The target is 8-oxo-dGTP diphosphatase from Mycoplasmatota: MMIFKYTLVFIKCEDEILLINREKPSWMGRWNGIGGRIEDGETPDECAKRELFEETGMVVDDLQCLAKVGWIISDDYETLGGMYCYLGEIDHSKKIHTPVKTDEGIIDWKKISWIMDEENTGIPDNIPTFLPGMLVGDYKTYLCKYLHKFDLLGETIEHSLEFPDIKIK

The starting binder is a nanobody, numbered sequentially from its first residue: QVQLVESGGGLVQAGGSLRLSCTASGRTSSIMIMAWFRQAPGKEREFLATVFWANGRAYYMDSVKGRFTISRDKGKNTVYLQMDSLKPEDTAVYYCTAVLAGTVGGQYWGQGTQVTVSS

Structure prediction before any mutation:
């Protein structure tokens, strides 16, 4: 009964984060973190490193889990899910050239100022909620409430910043 | 390395205002984010607000949204916290932090400044 079944990985180099624009549902057409589903017998840390390598070819040993992000759609507890969110940092000498087309989509370095721009509709709506805390070392568990399931033109996100009243595992 | 010095703390009556400043010195060209935290006696450190250095965009925790304003002056390497409508519950040591671009673990903290709000 594990509801945190996914990982999301942000790799930071200077003032940029490596993002992926996926070619297939879910989250197609918006820039998101690297990541995927945790496999049977795999820890979240192992999944984060595996997905990073599979999607980008990068190896970053010092990934830190700095948030957990849960979601619920239409207050339906059967939709309850979540992800472990990781931040890793590299210096410029290890920065891969982008944009690059991969089997999963296009990867590219994006300025954090662009990611956090209020008018930006090219990222999932929940990233501005939890990324600022991750960047300043304020670990939290978040609950993001959605009215509708994610899609390319996904509708609105309602969210809360805390999970204290909901037992998730 | 970056050194951070907070100032502007002090004693103020409930309902009053204070403006905190935090000035960065040293290798400041890499500053990406500055933020304010506070810690009241016997409590865990609380994140309050952050400002992104490049575009000045700010984010606030609900506990201070509408009462506190974070801003920055790039020319002075200074971040500010304007605190309005102060309550006794805002009594704490306020800490400034800076996160630098380009270095793993490149986060620096000030020594803190005391804010005391009397009823």
């Amino acid at each position: 009964m594990m509801i945190f079944k996914y990982t999301l990985v942000f790799i930071k180099c200077e003032d940029e984060i490596l993002l992926i624009n996926r070619e297939k549902p879910s989250w197609m057409g918006r820039w998101n973190g690297i990541g995927g589903r945790i496999e049977d017998g795999e820890t979240p840390d192992e999944c984060a490193k595996r997905e990073l390598f599979e999607e980008t070819g990068m190896v970053v040993d010092d990934l830190q889990c700095l948030a957990k992000v849960g979601w619920i759609i239409s207050d339906d507890y059967e939709t309850l899910g979540g992800m472990y969110c990781y931040l890793g940092e590299i210096d410029h000498s290890k920065k891969i050239h982008t944009p690059v087309k991969t089997d999963e989509g296009i990867i590219d370095w994006k300025k954090i100022s662009w990611i956090m721009d209020e008018e930006n509709t090219g990222i999932p709506d929940n990233i501005p909620t939890f990324l600022p805390g991750m960047l300043v070392g304020d670990y939290k568990t978040y609950l993001c409430k959605y009215l509708h399931k994610f899609d390319l033109l996904g509708e609105t996100i309602e969210h809360s910043l805390e999970f204290p009243d909901i037992k998730i595992k | 390395q970056v050194q951070l010095v907070e100032s502007g703390g002090g004693l103020v009556q409930a309902g009053g205002s204070l403006r905190l400043s935090c000035t960065a010195s040293g290798r400041t060209s890499s500053i990406m984010i500055m933020a304010w935290f506070r810690q009241a006696p016997g409590k865990e450190r609380e994140f309050l607000a952050t400002v992104f250095w490049a575009n000045g965009r700010a984010y606030y925790m609900d506990s201070v949204k509408g009462r506190f304003t974070i801003s920055r002056d790039k020319g002075k390497n200074t971040v500010y916290l304007q605190m309005d409508s102060l309550k006794p519950e805002d009594t704490a040591v306020y800490y400034c932090t800076a996160v630098l671009a380009g270095t793993v673990g490149g986060q620096y903290w000030g020594q803190g400044t005391q804010v005391t709000v009397s009823s």

Structures and outcomes alike are computed here: each verdict on binding rests on how good the interface is predicted to be, not on a measurement.

The first variant carries R57K, in CDR2 of the binder. The modelled interface deteriorates, and the parent sequence is kept. In the parent, the Arg57 side chain hydrogen-bonds to the backbone of the target's Met116 and Asp117 and lies against Asp117 and Glu118. Lys57 keeps only a salt bridge with Glu118. A likely reason is that lysine's single amine can form fewer hydrogen bonds at once than arginine's guanidinium group.

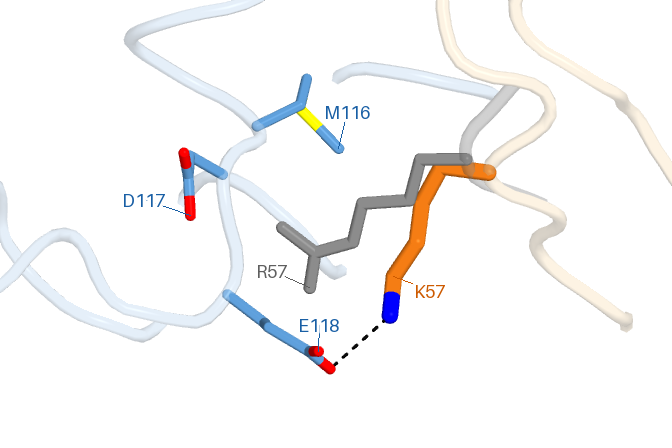
R57K, with the old side chain in gray, the new one in orange and the target's Met116, Asp117 and Glu118 in blue. Only one of the repeated predictions is pictured each time, with dashes for its possible hydrogen bonds; the text follows the consensus of the predictions, so the two can differ.

The next variant joins two neighbors in CDR3, G102R/T103V. Predicted affinity is higher, and this double mutant becomes the parent sequence. Gly102 has only slight contact with the target's Lys12 and Glu14, whereas Arg102 forms a salt bridge with Glu14, a pairing of opposite charges. Residue 103 grazes Glu89 before and after. Nearby, the binder's Val104 gives up a backbone hydrogen bond to Glu89 and gains packing against Asp91. The two mutations arrive together, so the gain cannot be assigned to either.

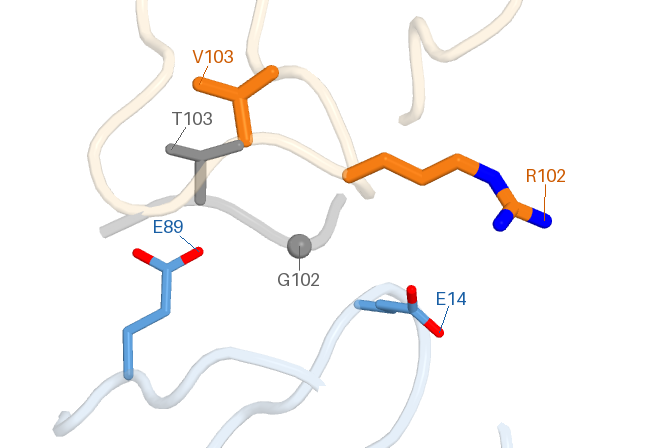
G102R/T103V beside the target's Glu14 and Glu89.

A54D places an acidic side chain in CDR2, and with it the modelled interface improves; the mutation is carried forward. Neither Ala54 nor Asp54 makes a steady contact with the target, so the contacts leave this gain unexplained.

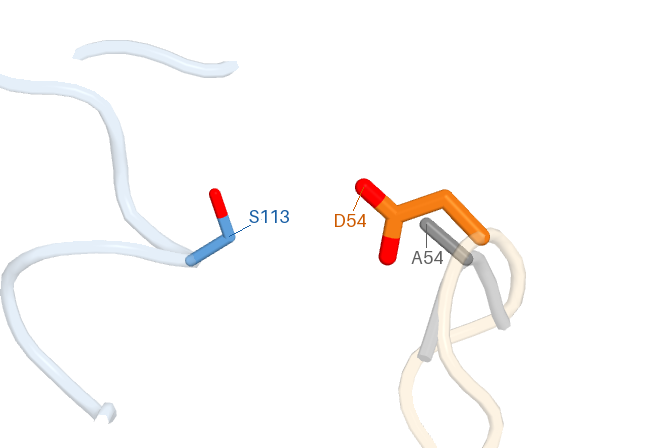
A54D, shown with the target's Ser113.

M32L/R102K pairs a mutation in CDR1 with one in CDR3. Predicted affinity rises again, and the variant becomes the new parent sequence. Met32 packs against the target's Lys12, Asp15 and Ile112, while the shorter Leu32 keeps only Asp15. At position 102, arginine has just a slight contact with Glu14, and lysine packs against it. One residue loses contacts as the other gains them, and nothing here separates their effects.

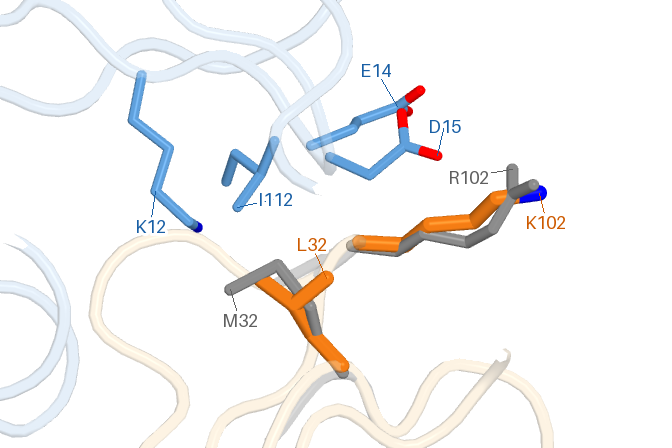
M32L/R102K, with the target's Lys12, Glu14, Asp15 and Ile112.

With L32F/V103A, in CDR1 and CDR3, the modelled interface deteriorates sharply, and the parent sequence stands. Phe32 touches more of the target than Leu32 does, reaching Lys12 and Ile112 as well as Asp15. Residue 103 still only grazes Glu89. Extra contact evidently does not guarantee a better prediction; the aromatic ring may be too bulky for this spot, though V103A could share the blame.

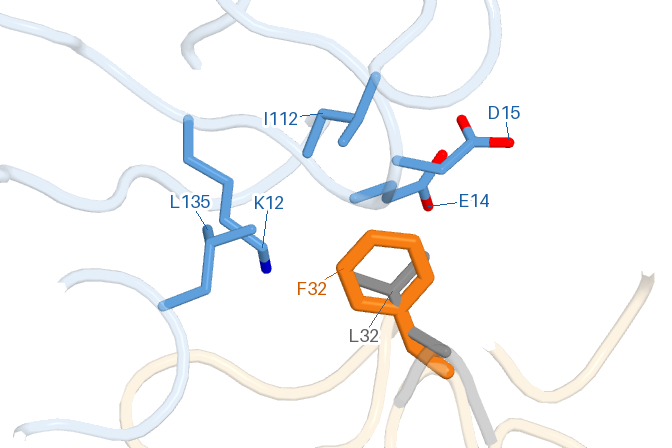
L32F, with the target's Lys12, Glu14, Asp15, Ile112 and Leu135.

R57M/A101R changes CDR2 and CDR3 together. Predicted affinity is much lower, so the parent sequence is retained. In the current parent, Arg57 forms a salt bridge with the target's Glu118; Met57 rests on Met116 instead. Arg101 packs against Glu14, as Ala101 does, but the neighboring Lys102 loses its own packing there. An uncharged methionine cannot replace the ionic pairing with Glu118, which may account for part of the drop, but the share of each mutation is unknown.

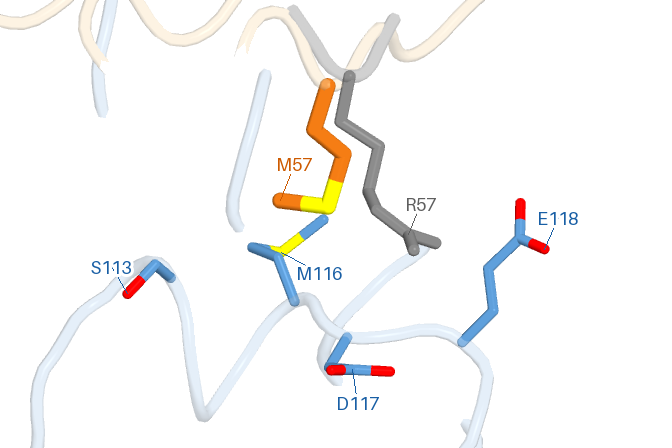
R57M, with the target's Ser113, Met116, Asp117 and Glu118.

R57K returns, this time alone on the improved parent. Predicted affinity is essentially unchanged, and the mutation is not adopted. Arg57 here has a salt bridge with Glu118 but no longer the backbone hydrogen bonds of the starting design; Lys57 makes only light contact with Glu118. With those hydrogen bonds already absent, arginine probably has less advantage to lose.

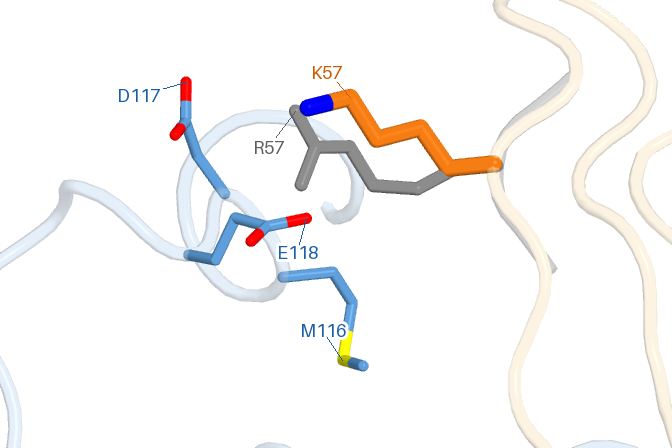
R57K on the later parent, with the target's Met116, Asp117 and Glu118.

In R57L/G105L, one mutation lies in CDR2 and the other in CDR3. The modelled interface is worse, leaving the parent sequence in place. Leu57 swaps the salt bridge with Glu118 for packing against the target's Met116. Residue 105 keeps its backbone hydrogen bond to Glu89 even as leucine. The lost charge pairing is a plausible cause, but the added bulk at 105 cannot be excluded.

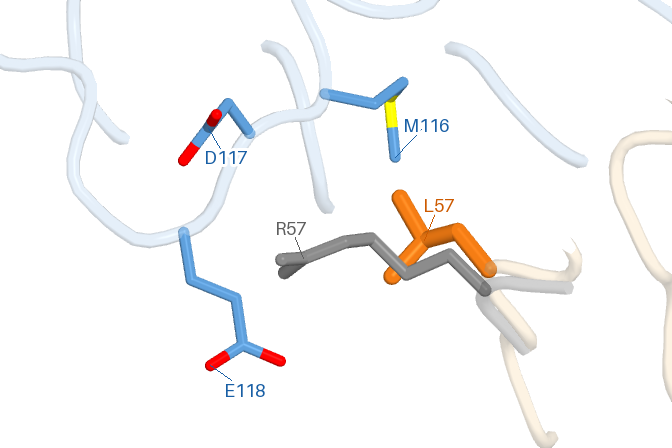
R57L beside the target's Met116, Asp117 and Glu118.

I33L/R57K combines a CDR1 mutation with the lysine already seen in CDR2. Predicted affinity holds level, and the parent sequence remains. Leu33 packs against the target's Leu135 and Val136 just as Ile33 does, and Lys57 keeps the salt bridge with Glu118. Both exchanges preserve the character of the side chain, greasy for greasy and positive for positive, which fits the flat result.

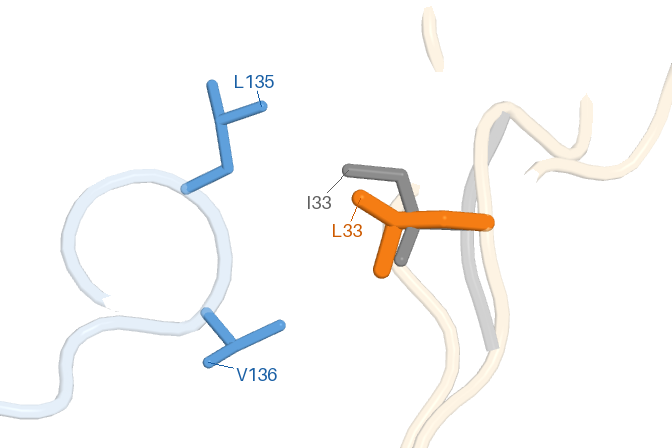
I33L against the target's Leu135 and Val136.

Y59G/L100Y alters CDR2 and CDR3. The modelled interface deteriorates, and neither mutation is kept. The Tyr59 side chain hydrogen-bonds to the backbone of the target's Met116 and packs against Met116 and Pro132; Gly59 has no steady contact at all. Leu100 only grazes Lys12, and Tyr100 does not hold even that. Around them, Leu32 moves from Asp15 to Ile112, Ile33 trades Leu135 for Pro132, and Thr50 gains Pro132. Glycine has no side chain to do tyrosine's work, so Y59G is the likelier source of the loss, though not a proven one.

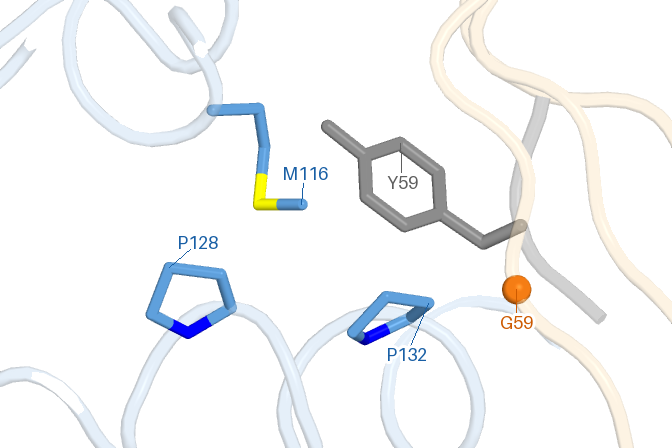
Y59G, with the target's Met116, Pro128 and Pro132.

L32Q/D54N sets an amide side chain at each of two positions, in CDR1 and CDR2. Predicted affinity falls steeply, and the parent sequence is unchanged. Gln32 gives up packing against Asp15 for hydrogen bonds to Lys12 and to the backbone of Glu14. Asp54 has a faint contact with the target's Ser113, which Asn54 lacks. The new hydrogen bonds do not rescue the prediction; a polar side chain may simply suit position 32 poorly, but D54N could contribute.

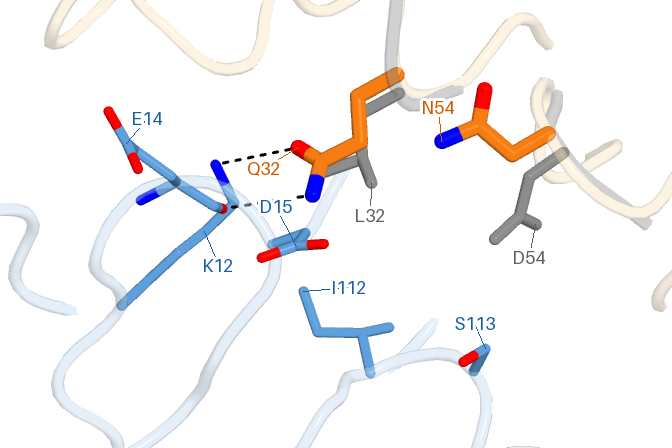
L32Q/D54N, with the target's Lys12, Glu14, Asp15, Ile112 and Ser113.

R57K/A101H brings back the CDR2 lysine beside a new CDR3 mutation. The modelled interface is worse, and the parent sequence stays. Lys57 again makes only light contact with Glu118, and since R57K alone leaves this parent about level, suspicion falls on A101H. His101 packs against Glu14 as Ala101 does, while Lys102 loses its packing there. The larger imidazole ring may crowd a spot that suits a small residue.

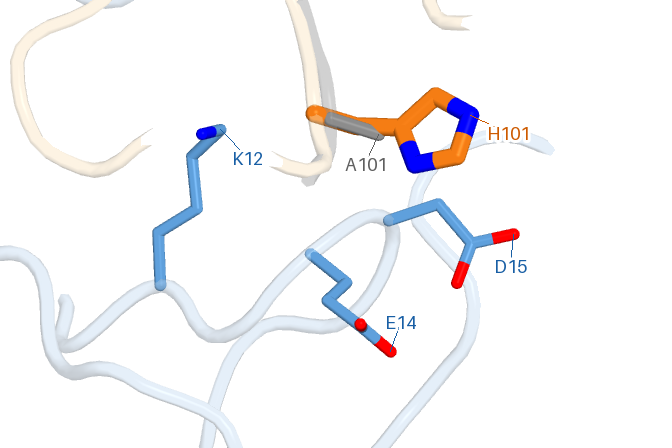
A101H, with the target's Lys12, Glu14 and Asp15.

L32K/A101K puts lysines in CDR1 and CDR3, facing a target surface that includes Glu14 and Asp15. Predicted affinity is far lower, and the parent sequence holds. The model cannot place either lysine with confidence, so no new contacts can be read. What is given up is Leu32 against Asp15 and Ala101 against Glu14. Nearby acids are evidently not enough to make long, charged side chains welcome at both positions, and the two effects remain entangled.

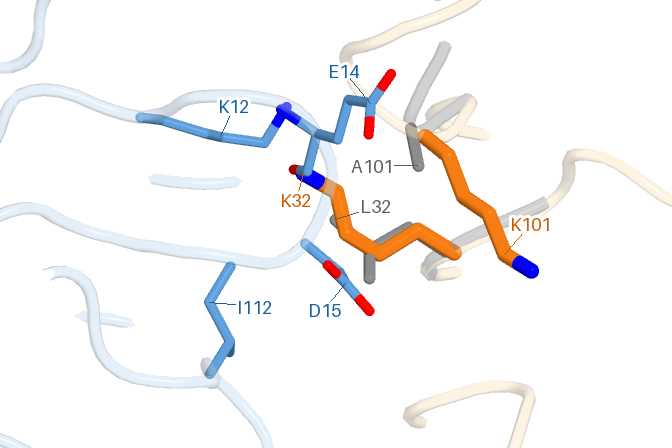
L32K/A101K laid onto the earlier design's pose, with the target's Lys12, Glu14, Asp15 and Ile112.

A35M enlarges a small residue in CDR1. On its own it makes the modelled interface much worse, and the parent sequence is kept. Ala35 only grazes the target's Val136, and Met35 has no reliable placement. The likeliest reason is size: there may be no room for the longer side chain.

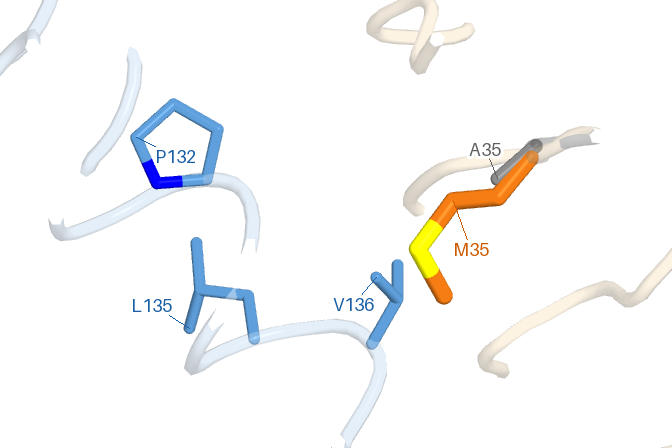
A35M laid onto the earlier design's pose, with the target's Pro132, Leu135 and Val136.

K102D reverses the charge at a CDR3 position. Predicted affinity stays about the same, so the parent sequence is not replaced. Lys102 packs against Glu14, whereas Asp102 merely grazes it. An acid facing an acid would ordinarily be a poor match, so the level result suggests that this contact carries little of the predicted affinity.

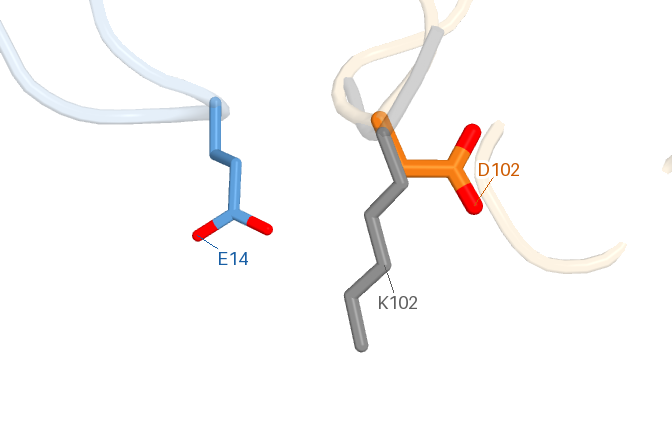
K102D beside the target's Glu14.

The best design overall is the parent that emerged from M32L/R102K. It differs from the starting nanobody by M32L/A54D/G102K/T103V, and its modelled interface is far better: QVQLVESGGGLVQAGGSLRLSCTASGRTSSILIMAWFRQAPGKEREFLATVFWDNGRAYYMDSVKGRFTISRDKGKNTVYLQMDSLKPEDTAVYYCTAVLAKVVGGQYWGQGTQVTVSS

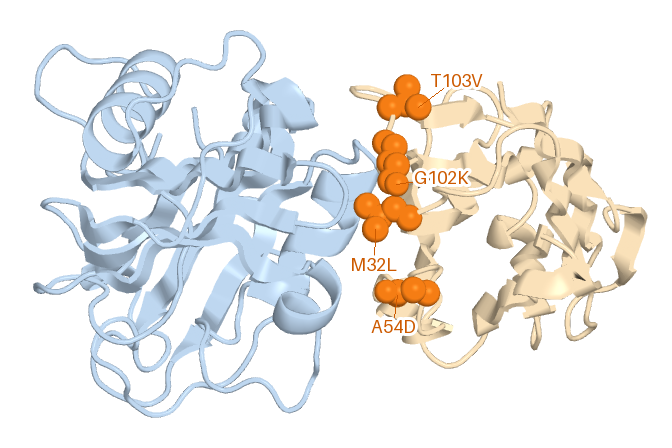
The whole final complex, with the target in pale blue, the binder in pale orange and the side chains that differ from the start as orange spheres.

The predictions favor a binder that meets this target's greasy helical surface with greasy side chains. Ile33, Phe37, Phe47, Phe52 and Val99 cover much of the area around Ile112, Met116, Leu135 and Val136; of these only Ile33 is tested, and leucine appears to serve there equally well. Tyr59 combines packing with a hydrogen bond, and replacing it with glycine is probably costly. Position 57 favors a positive charge near Glu118: arginine is better in the starting design, lysine is equivalent later, and both variants with a greasy residue there do worse, though each carries a second mutation. Position 32 seems to favor leucine, since phenylalanine, glutamine and lysine all accompany steep losses, always with a partner mutation. Small residues look best at 35, where methionine alone does great harm, and at 101, where histidine is the clearest warning. Position 102 is tolerant: a positive charge accompanies both gains there, yet aspartate does about as well as lysine. Aspartate at 54 helps for reasons the contacts do not show. Above all, more contacts do not always mean a better predicted interface.